Engineer: A tyrosine on one of the target's helices stands out in this site, with charged and small polar side chains nearby. The target is a CdiI immunity protein domain-containing protein from Polyangiaceae, possibly just one domain of it, and the binder is a nanobody.

Target sequence: MVKTQLAAIRRLCADLGLPEGGPYTQDWAYELPEEFRSEAHFYRYVDAYQNAAYGDLERQVLVELTLDVVNDLMQRDGGTGEAAWSTLATVIRRHPGLHRDQVEYWASFDADLEDAFTLTPLVRELWNELYGA

Starting nanobody: EVQLVESGGGLVQAGGSLRLSCVASGITIEDDIMAWYRQPPGNERDWVATIVGKKLVYADSVKGRFTVSRDNAKNTLYLQMNSLEPEDTATYYCWDLNDFIWGQGTLVTVSS

Here is the predicted structure of the unmutated complex.
Amino acid sequence: MVKTQLAAIRRLCADLGLPEGGPYTQDWAYELPEEFRSEAHFYRYVDAYQNAAYGDLERQVLVELTLDVVNDLMQRDGGTGEAAWSTLATVIRRHPGLHRDQVEYWASFDADLEDAFTLTPLVRELWNELYGA
Amino acid sequence: EVQLVESGGGLVQAGGSLRLSCVASGITIEDDIMAWYRQPPGNERDWVATIVGKKLVYADSVKGRFTVSRDNAKNTLYLQMNSLEPEDTATYYCWDLNDFIWGQGTLVTVSS
Repeated sequence: MVKTQLAAIRRLCADLGLPEGGPYTQDWAYELPEEFRSEAHFYRYVDAYQNAAYGDLERQVLVELTLDVVNDLMQRDGGTGEAAWSTLATVIRRHPGLHRDQVEYWASFDADLEDAFTLTPLVRELWNELYGA
Repeated sequence: EVQLVESGGGLVQAGGSLRLSCVASGITIEDDIMAWYRQPPGNERDWVATIVGKKLVYADSVKGRFTVSRDNAKNTLYLQMNSLEPEDTATYYCWDLNDFIWGQGTLVTVSS
């Protein structure tokens, strides 16, 4: 991640009480400890996304984090995961251009589904809705 | 002039019940993802419940005590709160995710 995204991560950690990671952290959202990846935390991150003081970088970080969390929730409990996914998809629809690369990454079009994310089938549906020809 | 207006808050004794209403105007809330959040005094805003289609999801702290419902004819979202505890004291906010608007909040105070 570029230095400007690190500043957004730091701001979000301060605002939301999240650990910033260490000097060897490669993927902050993926490496965030599991106590911050609960259903309740997902909805707290969705609330944070609406903060008018946040810009594009904070919103991209929040979507990256919430994609990781929803994928975990879907693996643990499909009903919880489905509600969280519907909520996150609605958030992404607010700014489809901003989140295009994130949606493409999770759609994993170069992978078979058995090798892709749990969310990938749903993300592919969203990608086709937002960006398909 | 799109708005959500919460009402029904007040002072109630522990173990009591209240029903909060969130009346929407300028938009139609049928089929919208709607949520209730609350902000305890001096604390951050916490998620309470979300309605997504026919699904209702609740925070663990309120499961079995709180119920969300929607009356499309009145364009109103409800939060039925039973078995209230002092820890439920907060300003309660209605939120429409699809139209990105919040209500002004209604204060609920639960006395011991």

How do they meet?

Analyst: Every structure and outcome here is a computed prediction about the interface, with nothing measured. Numbering is sequential along each chain, without an antibody scheme. The tyrosine is the target's Y43: the binder's W47, T50 and V57 lie against it, and the binder's Y37 hydrogen-bonds to its backbone. The binder's E44 and R45 form salt bridges with the target's R44 and D47, respectively, while its CDR loops reach a neighboring helix.

Engineer: With that design as the incumbent, what does F to I at position 100 do?

Analyst: The binder's F100, in CDR3, rests against the target's Q50 and R94. Predicted affinity decreases. Isoleucine keeps R94 but loses Q50, although the binder's V57 picks up the target's E39. A shorter, branched side chain probably covers this patch less well than a flat ring.

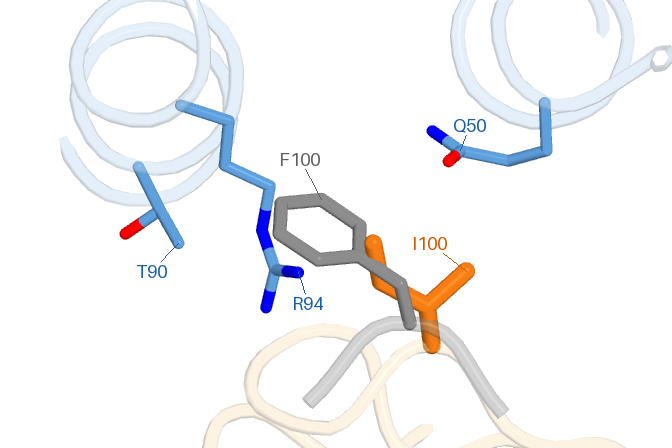
F to I at position 100 near the target's Q50, T90 and R94, with the old side chain gray, the new one orange and target residues blue. Throughout, dashed lines are the polar contacts of just the one model drawn; a bond that most other predictions lack is treated as absent in the text.

Engineer: What about I to P at position 33?

Analyst: I33, in CDR1, touches the target's S86. The predicted effect is strongly negative, and the mutant has no reliable docked position. Proline removes a backbone NH and restricts the chain, so it may distort the end of the loop.

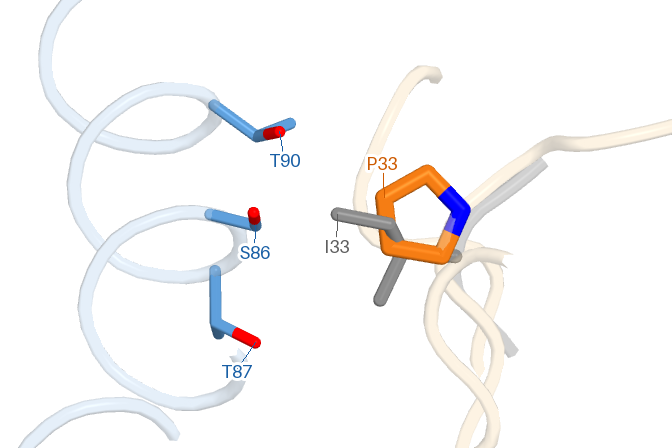
I to P at position 33, with the target's S86, T87 and T90.

Engineer: And V to T at position 57?

Analyst: V57 belongs to CDR2 and leans on the target's Y43. This substitution is expected to hurt. Threonine touches the target's E39 instead, and the salt bridge from the binder's K55 to the target's E82 disappears. It may give up nonpolar contact without placing its hydroxyl usefully.

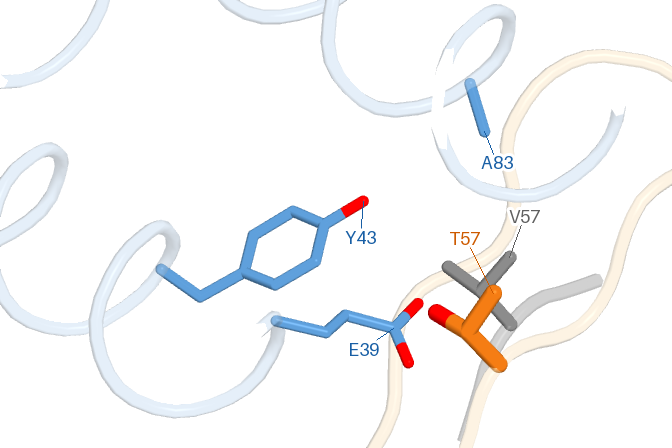
V to T at position 57, beside the target's E39, Y43 and A83.

Engineer: How does T to G at position 50 fare?

Analyst: T50, also in CDR2, sits against the target's Y43. Predicted affinity decreases sharply, and no convincing complex emerges. Removing the side chain plausibly leaves a gap beside the tyrosine and loosens the binder's strand.

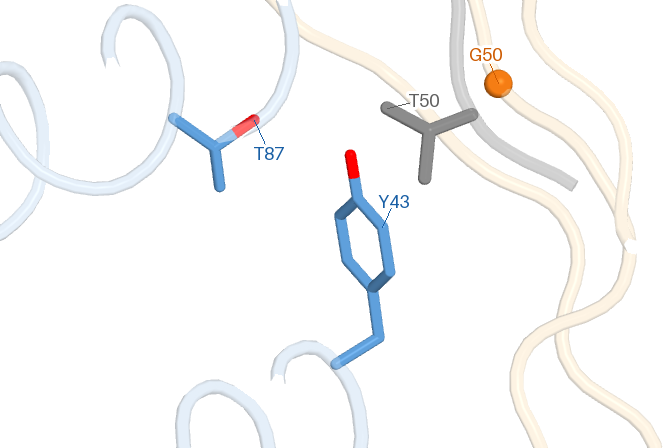
T to G at position 50, with the target's Y43 and T87.

Engineer: Take V to N at position 52.

Analyst: This CDR2 valine only grazes the target's A83, S86 and T87. The predicted effect is large and negative, with the binder's placement left uncertain. A polar amide may be a poor match for the methyl group of A83, or it may unsettle the loop.

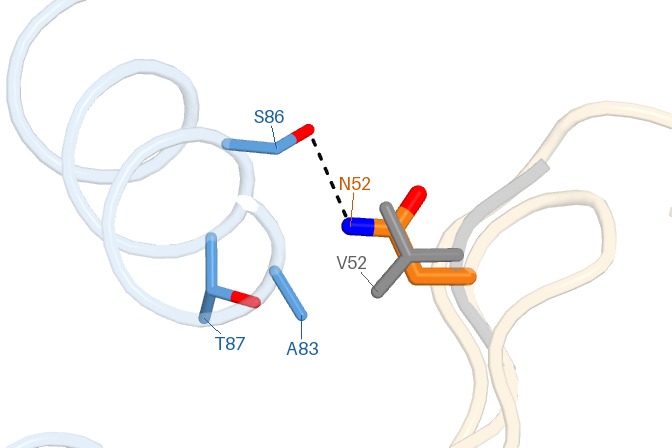
V to N at position 52, facing the target's A83, S86 and T87.

Engineer: What happens with V to R at position 57?

Analyst: The incumbent is still the starting design, with V57 on the target's Y43. Predicted affinity is essentially unchanged, so valine stays. Arginine lies along the target's E39, T80 and A83, making a salt bridge to E39 and a hydrogen bond to T80, and the binder's K55 gains contact with A83. Leaving Y43 and immobilizing a long, flexible side chain may cancel those gains.

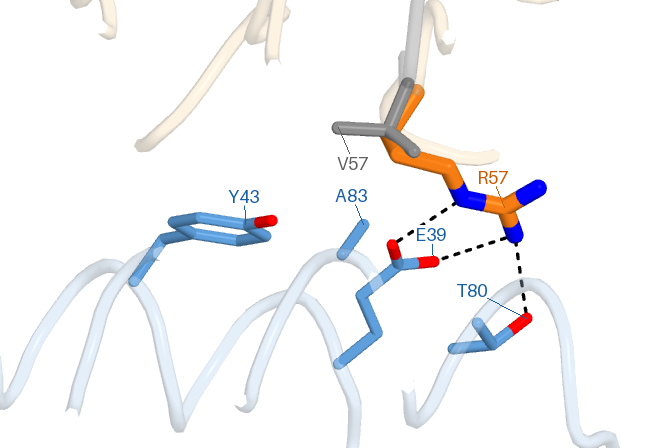
V to R at position 57, among the target's E39, Y43, T80 and A83.

Engineer: And L to H at position 97?

Analyst: L97, in CDR3, contacts the target's T87 and T90. Histidine is expected to hurt considerably. It retains both threonines, but the binder's Y37 loses its hydrogen bond to Y43, its K55 loses E82 and its W95 loses V46. New contacts from the binder's K55 to A83 and V57 to E39 do not compensate. The rigid, polar ring seems to shift the wider interface.

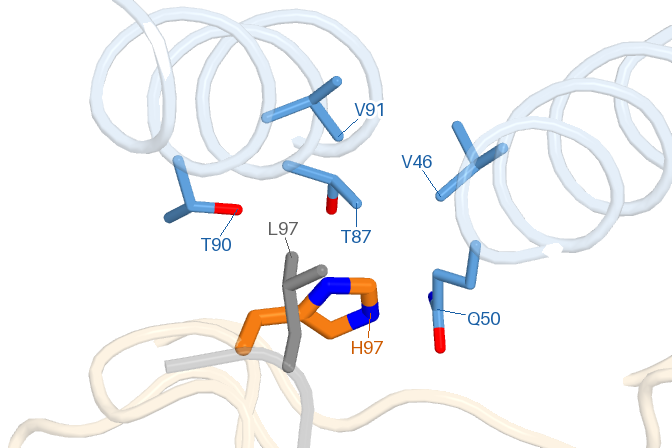
L to H at position 97, with the target's V46, Q50, T87, T90 and V91.

Engineer: What of T to H at position 50?

Analyst: The threonine's partner is the target's Y43. Predicted affinity decreases steeply. Histidine still meets Y43, but the binder's K55 no longer pairs with the target's E82. The ring may be too bulky for this spot, displacing CDR2.

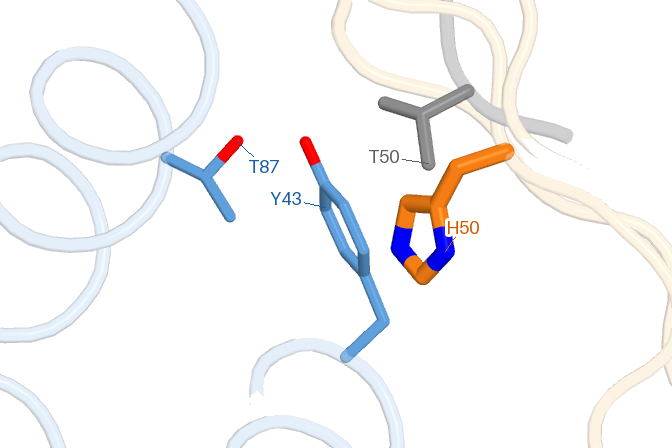
T to H at position 50, near the target's Y43 and T87.

Engineer: How about V to F at position 57?

Analyst: Again the valine starts against the target's Y43. The predicted effect is heavily negative, and the mutant cannot be placed on the target with confidence. A rigid ring may be hard to accommodate where flexible arginine finds room.

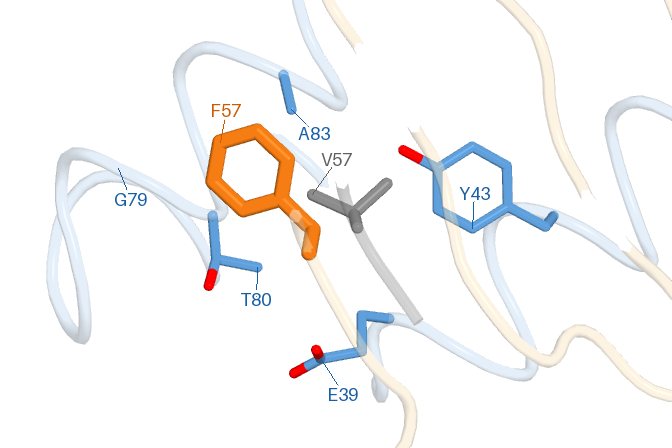
V to F at position 57, with the target's E39, Y43, G79, T80 and A83.

Engineer: What does F to W at position 100 give?

Analyst: The phenylalanine touches the target's Q50 and R94. Predicted affinity increases, and this mutant becomes the incumbent. Tryptophan keeps both partners and extends to the target's Y49 and V91. Together with the isoleucine result, that suggests a patch suited to a broad aromatic surface.

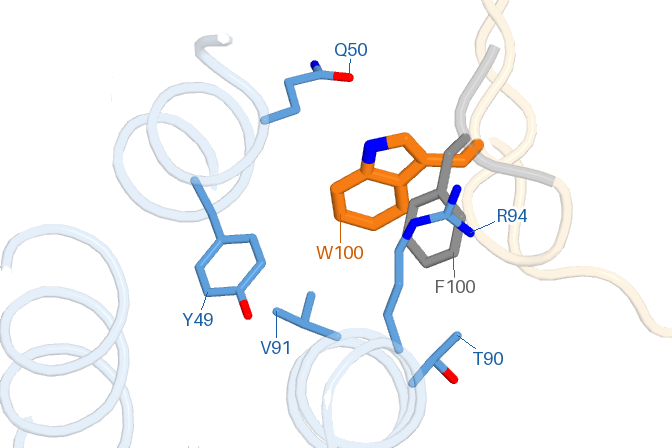
F to W at position 100, amid the target's Y49, Q50, T90, V91 and R94.

Engineer: On that background, what about K to E at position 54?

Analyst: K54, in CDR2, has no persistent contact with the target. The predicted effect is neutral, and lysine is retained. Glutamate finds no steady partner either, so the position probably faces solvent, where reversing the charge matters little.

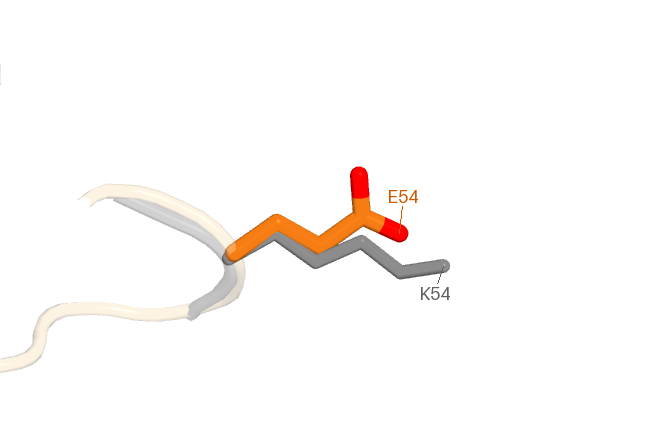
K to E at position 54, with no target residue near enough to be drawn.

Engineer: And V to A at position 52?

Analyst: In this incumbent, V52 rests on the target's A83. The substitution is expected to hurt badly. Alanine still touches A83, so the contacts alone do not account for it. Valine's branches may fill space or help hold the shape of CDR2.

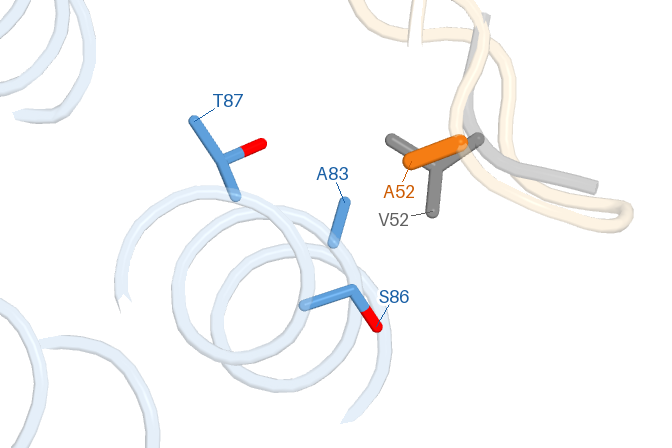
V to A at position 52, opposite the target's A83, S86 and T87.

Engineer: Consider V to S at position 57.

Analyst: V57 still lies against the target's Y43. The predicted effect is positive, so the incumbent now carries S57 along with W100. Serine hydrogen-bonds to the target's E39, although the binder's L97 eases away from the target's T87, T90 and V91. Lacking threonine's methyl group, serine may orient its hydroxyl more freely, and it is cheaper to immobilize than arginine.

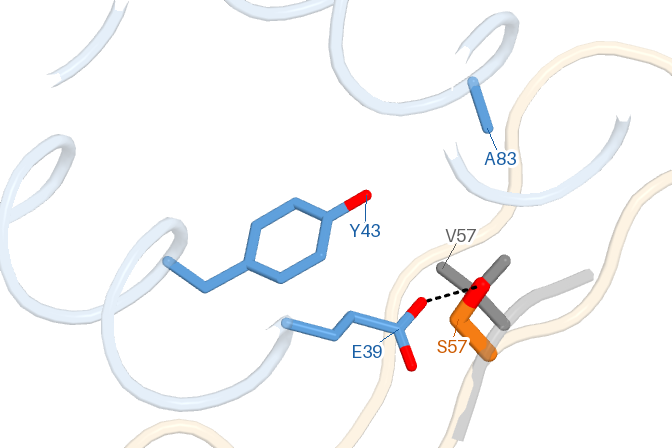
V to S at position 57, with the target's E39, Y43 and A83.

Engineer: How does V to I at position 52 compare?

Analyst: The valine contacts the target's A83. Predicted affinity decreases. Isoleucine touches both A83 and S86, but the binder's K55 loses its own contact with A83. With asparagine and alanine also unfavorable, this position appears to need both valine's size and its nonpolar character.

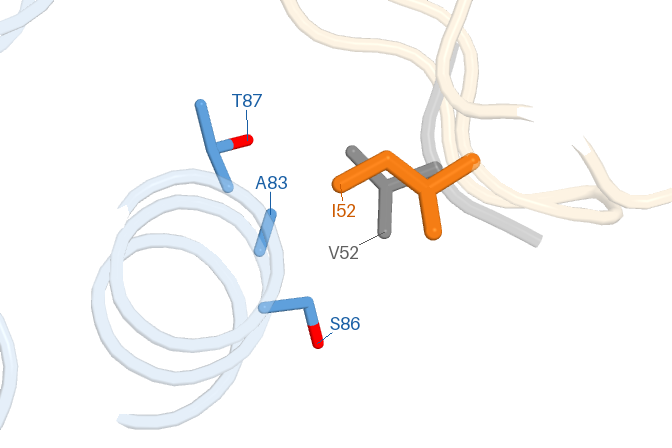
V to I at position 52, beside the target's A83, S86 and T87.

Engineer: What about N to Y at position 98?

Analyst: N98, in CDR3, just brushes the target's T90. Tyrosine is expected to hurt. It makes the same marginal contact, so the added bulk buys nothing, and the contacts leave the decline unexplained.

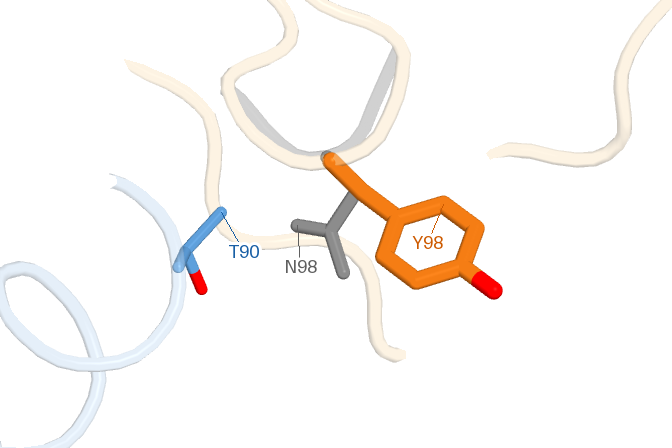
N to Y at position 98, near the target's T90.

Engineer: And T to D at position 50?

Analyst: T50 remains against the target's Y43. The predicted effect is severely negative, with no dependable binding arrangement. Burying a carboxylate beside the ring is probably costly. Taken with glycine and histidine, this points to a need for a compact, uncharged side chain that still fills the space.

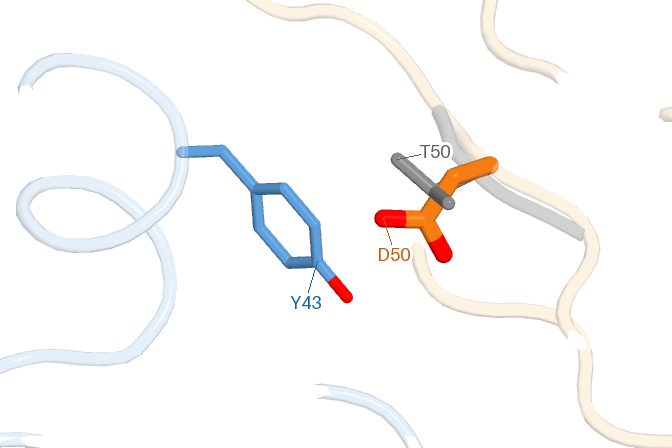
T to D at position 50, with the mutant laid onto the earlier design's pose beside the target's Y43.

Engineer: What does L to I at position 97 do?

Analyst: In the incumbent, L97 only skims the target's V46, T87 and T90. The substitution is expected to help, and I97 joins S57 and W100 in the new incumbent. Isoleucine settles against T87, while the binder's Y37 gains packing on the target's Y43 and its W102 on the target's D47. Branching nearer the backbone, with none of histidine's polarity, may let the whole face sit more snugly.

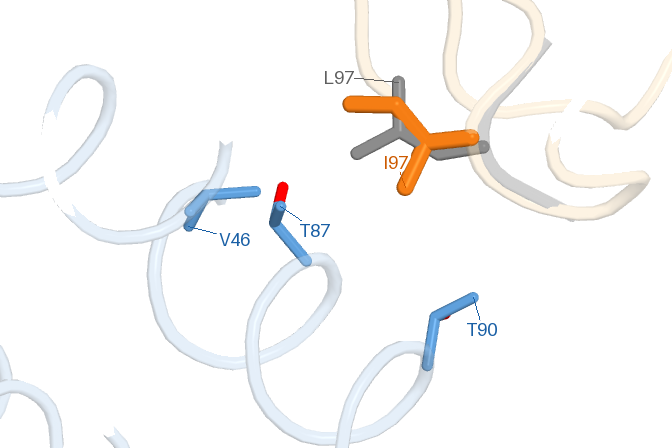
L to I at position 97, with the target's V46, T87 and T90.

Engineer: And S to Y at position 57?

Analyst: S57 hydrogen-bonds to the target's E39. Predicted affinity decreases, so serine stays. Tyrosine lies over the target's G79, T80 and A83 and hydrogen-bonds to the backbone of G79. The binder's I97 gains T90, but its I33 loses T87, its K55 loses A83, and the bond to E39 is gone. As with phenylalanine, a ring here may push neighboring residues out of place.

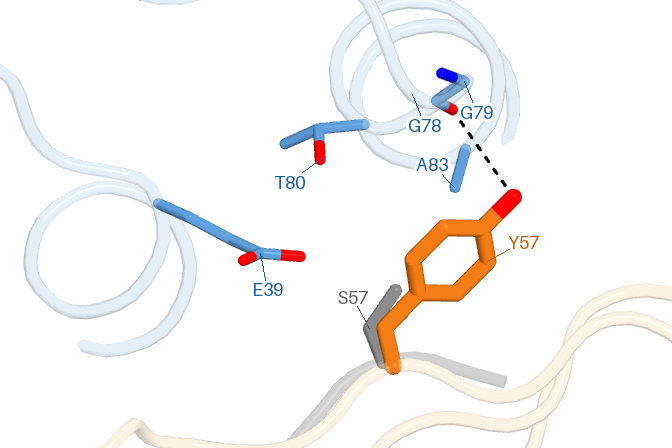
S to Y at position 57, near the target's E39, G78, G79, T80 and A83.

Engineer: Which design comes out best overall?

Analyst: The one combining F to W at position 100, V to S at position 57 and L to I at position 97. Its predicted affinity increases greatly over the start, and its interface is modelled with confidence.

Final nanobody: EVQLVESGGGLVQAGGSLRLSCVASGITIEDDIMAWYRQPPGNERDWVATIVGKKLSYADSVKGRFTVSRDNAKNTLYLQMNSLEPEDTATYYCWDINDWIWGQGTLVTVSS

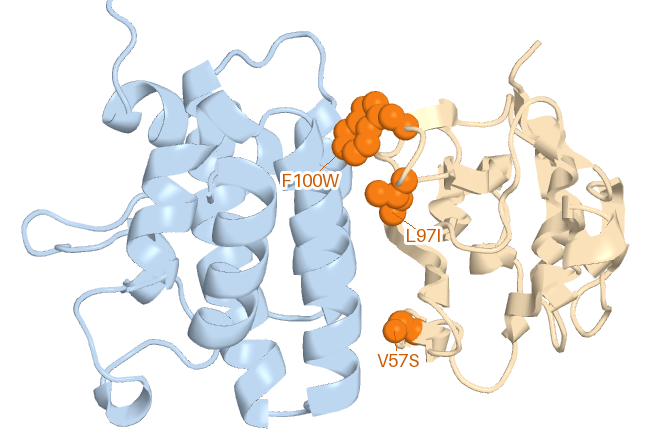
The whole final complex, with the target pale blue, the binder pale orange and the side chains that differ from the start as orange spheres.

Engineer: So what does this target want from a binder?

Analyst: The predictions favor a close fit around the target's Y43, supplied by the binder's Y37, W47 and a compact T50. The binder's E44 and R45 complement the target's R44 and D47, while its W95 and W102 cover D47 and Q50. Those contacts persist in the final design, though of these positions only 50 is tested by substitution.

In the binder's loops, the predictions favor a broad aromatic at 100, spanning the target's Y49, Q50, V91 and R94, and a small hydrogen-bond donor at 57, facing E39. They also favor branched nonpolar side chains along the target's helix from A83 to T87: valine at 52 and isoleucine at 33 and 97. Charge at 54 seems to matter little.

They argue against proline at 33, rings or threonine at 57, isoleucine at 100, histidine at 97 and tyrosine at 98, and against shrinking, enlarging or adding polarity to the side chains at 50 and 52. Extra contacts are worth having only when the rest of the interface keeps its fit.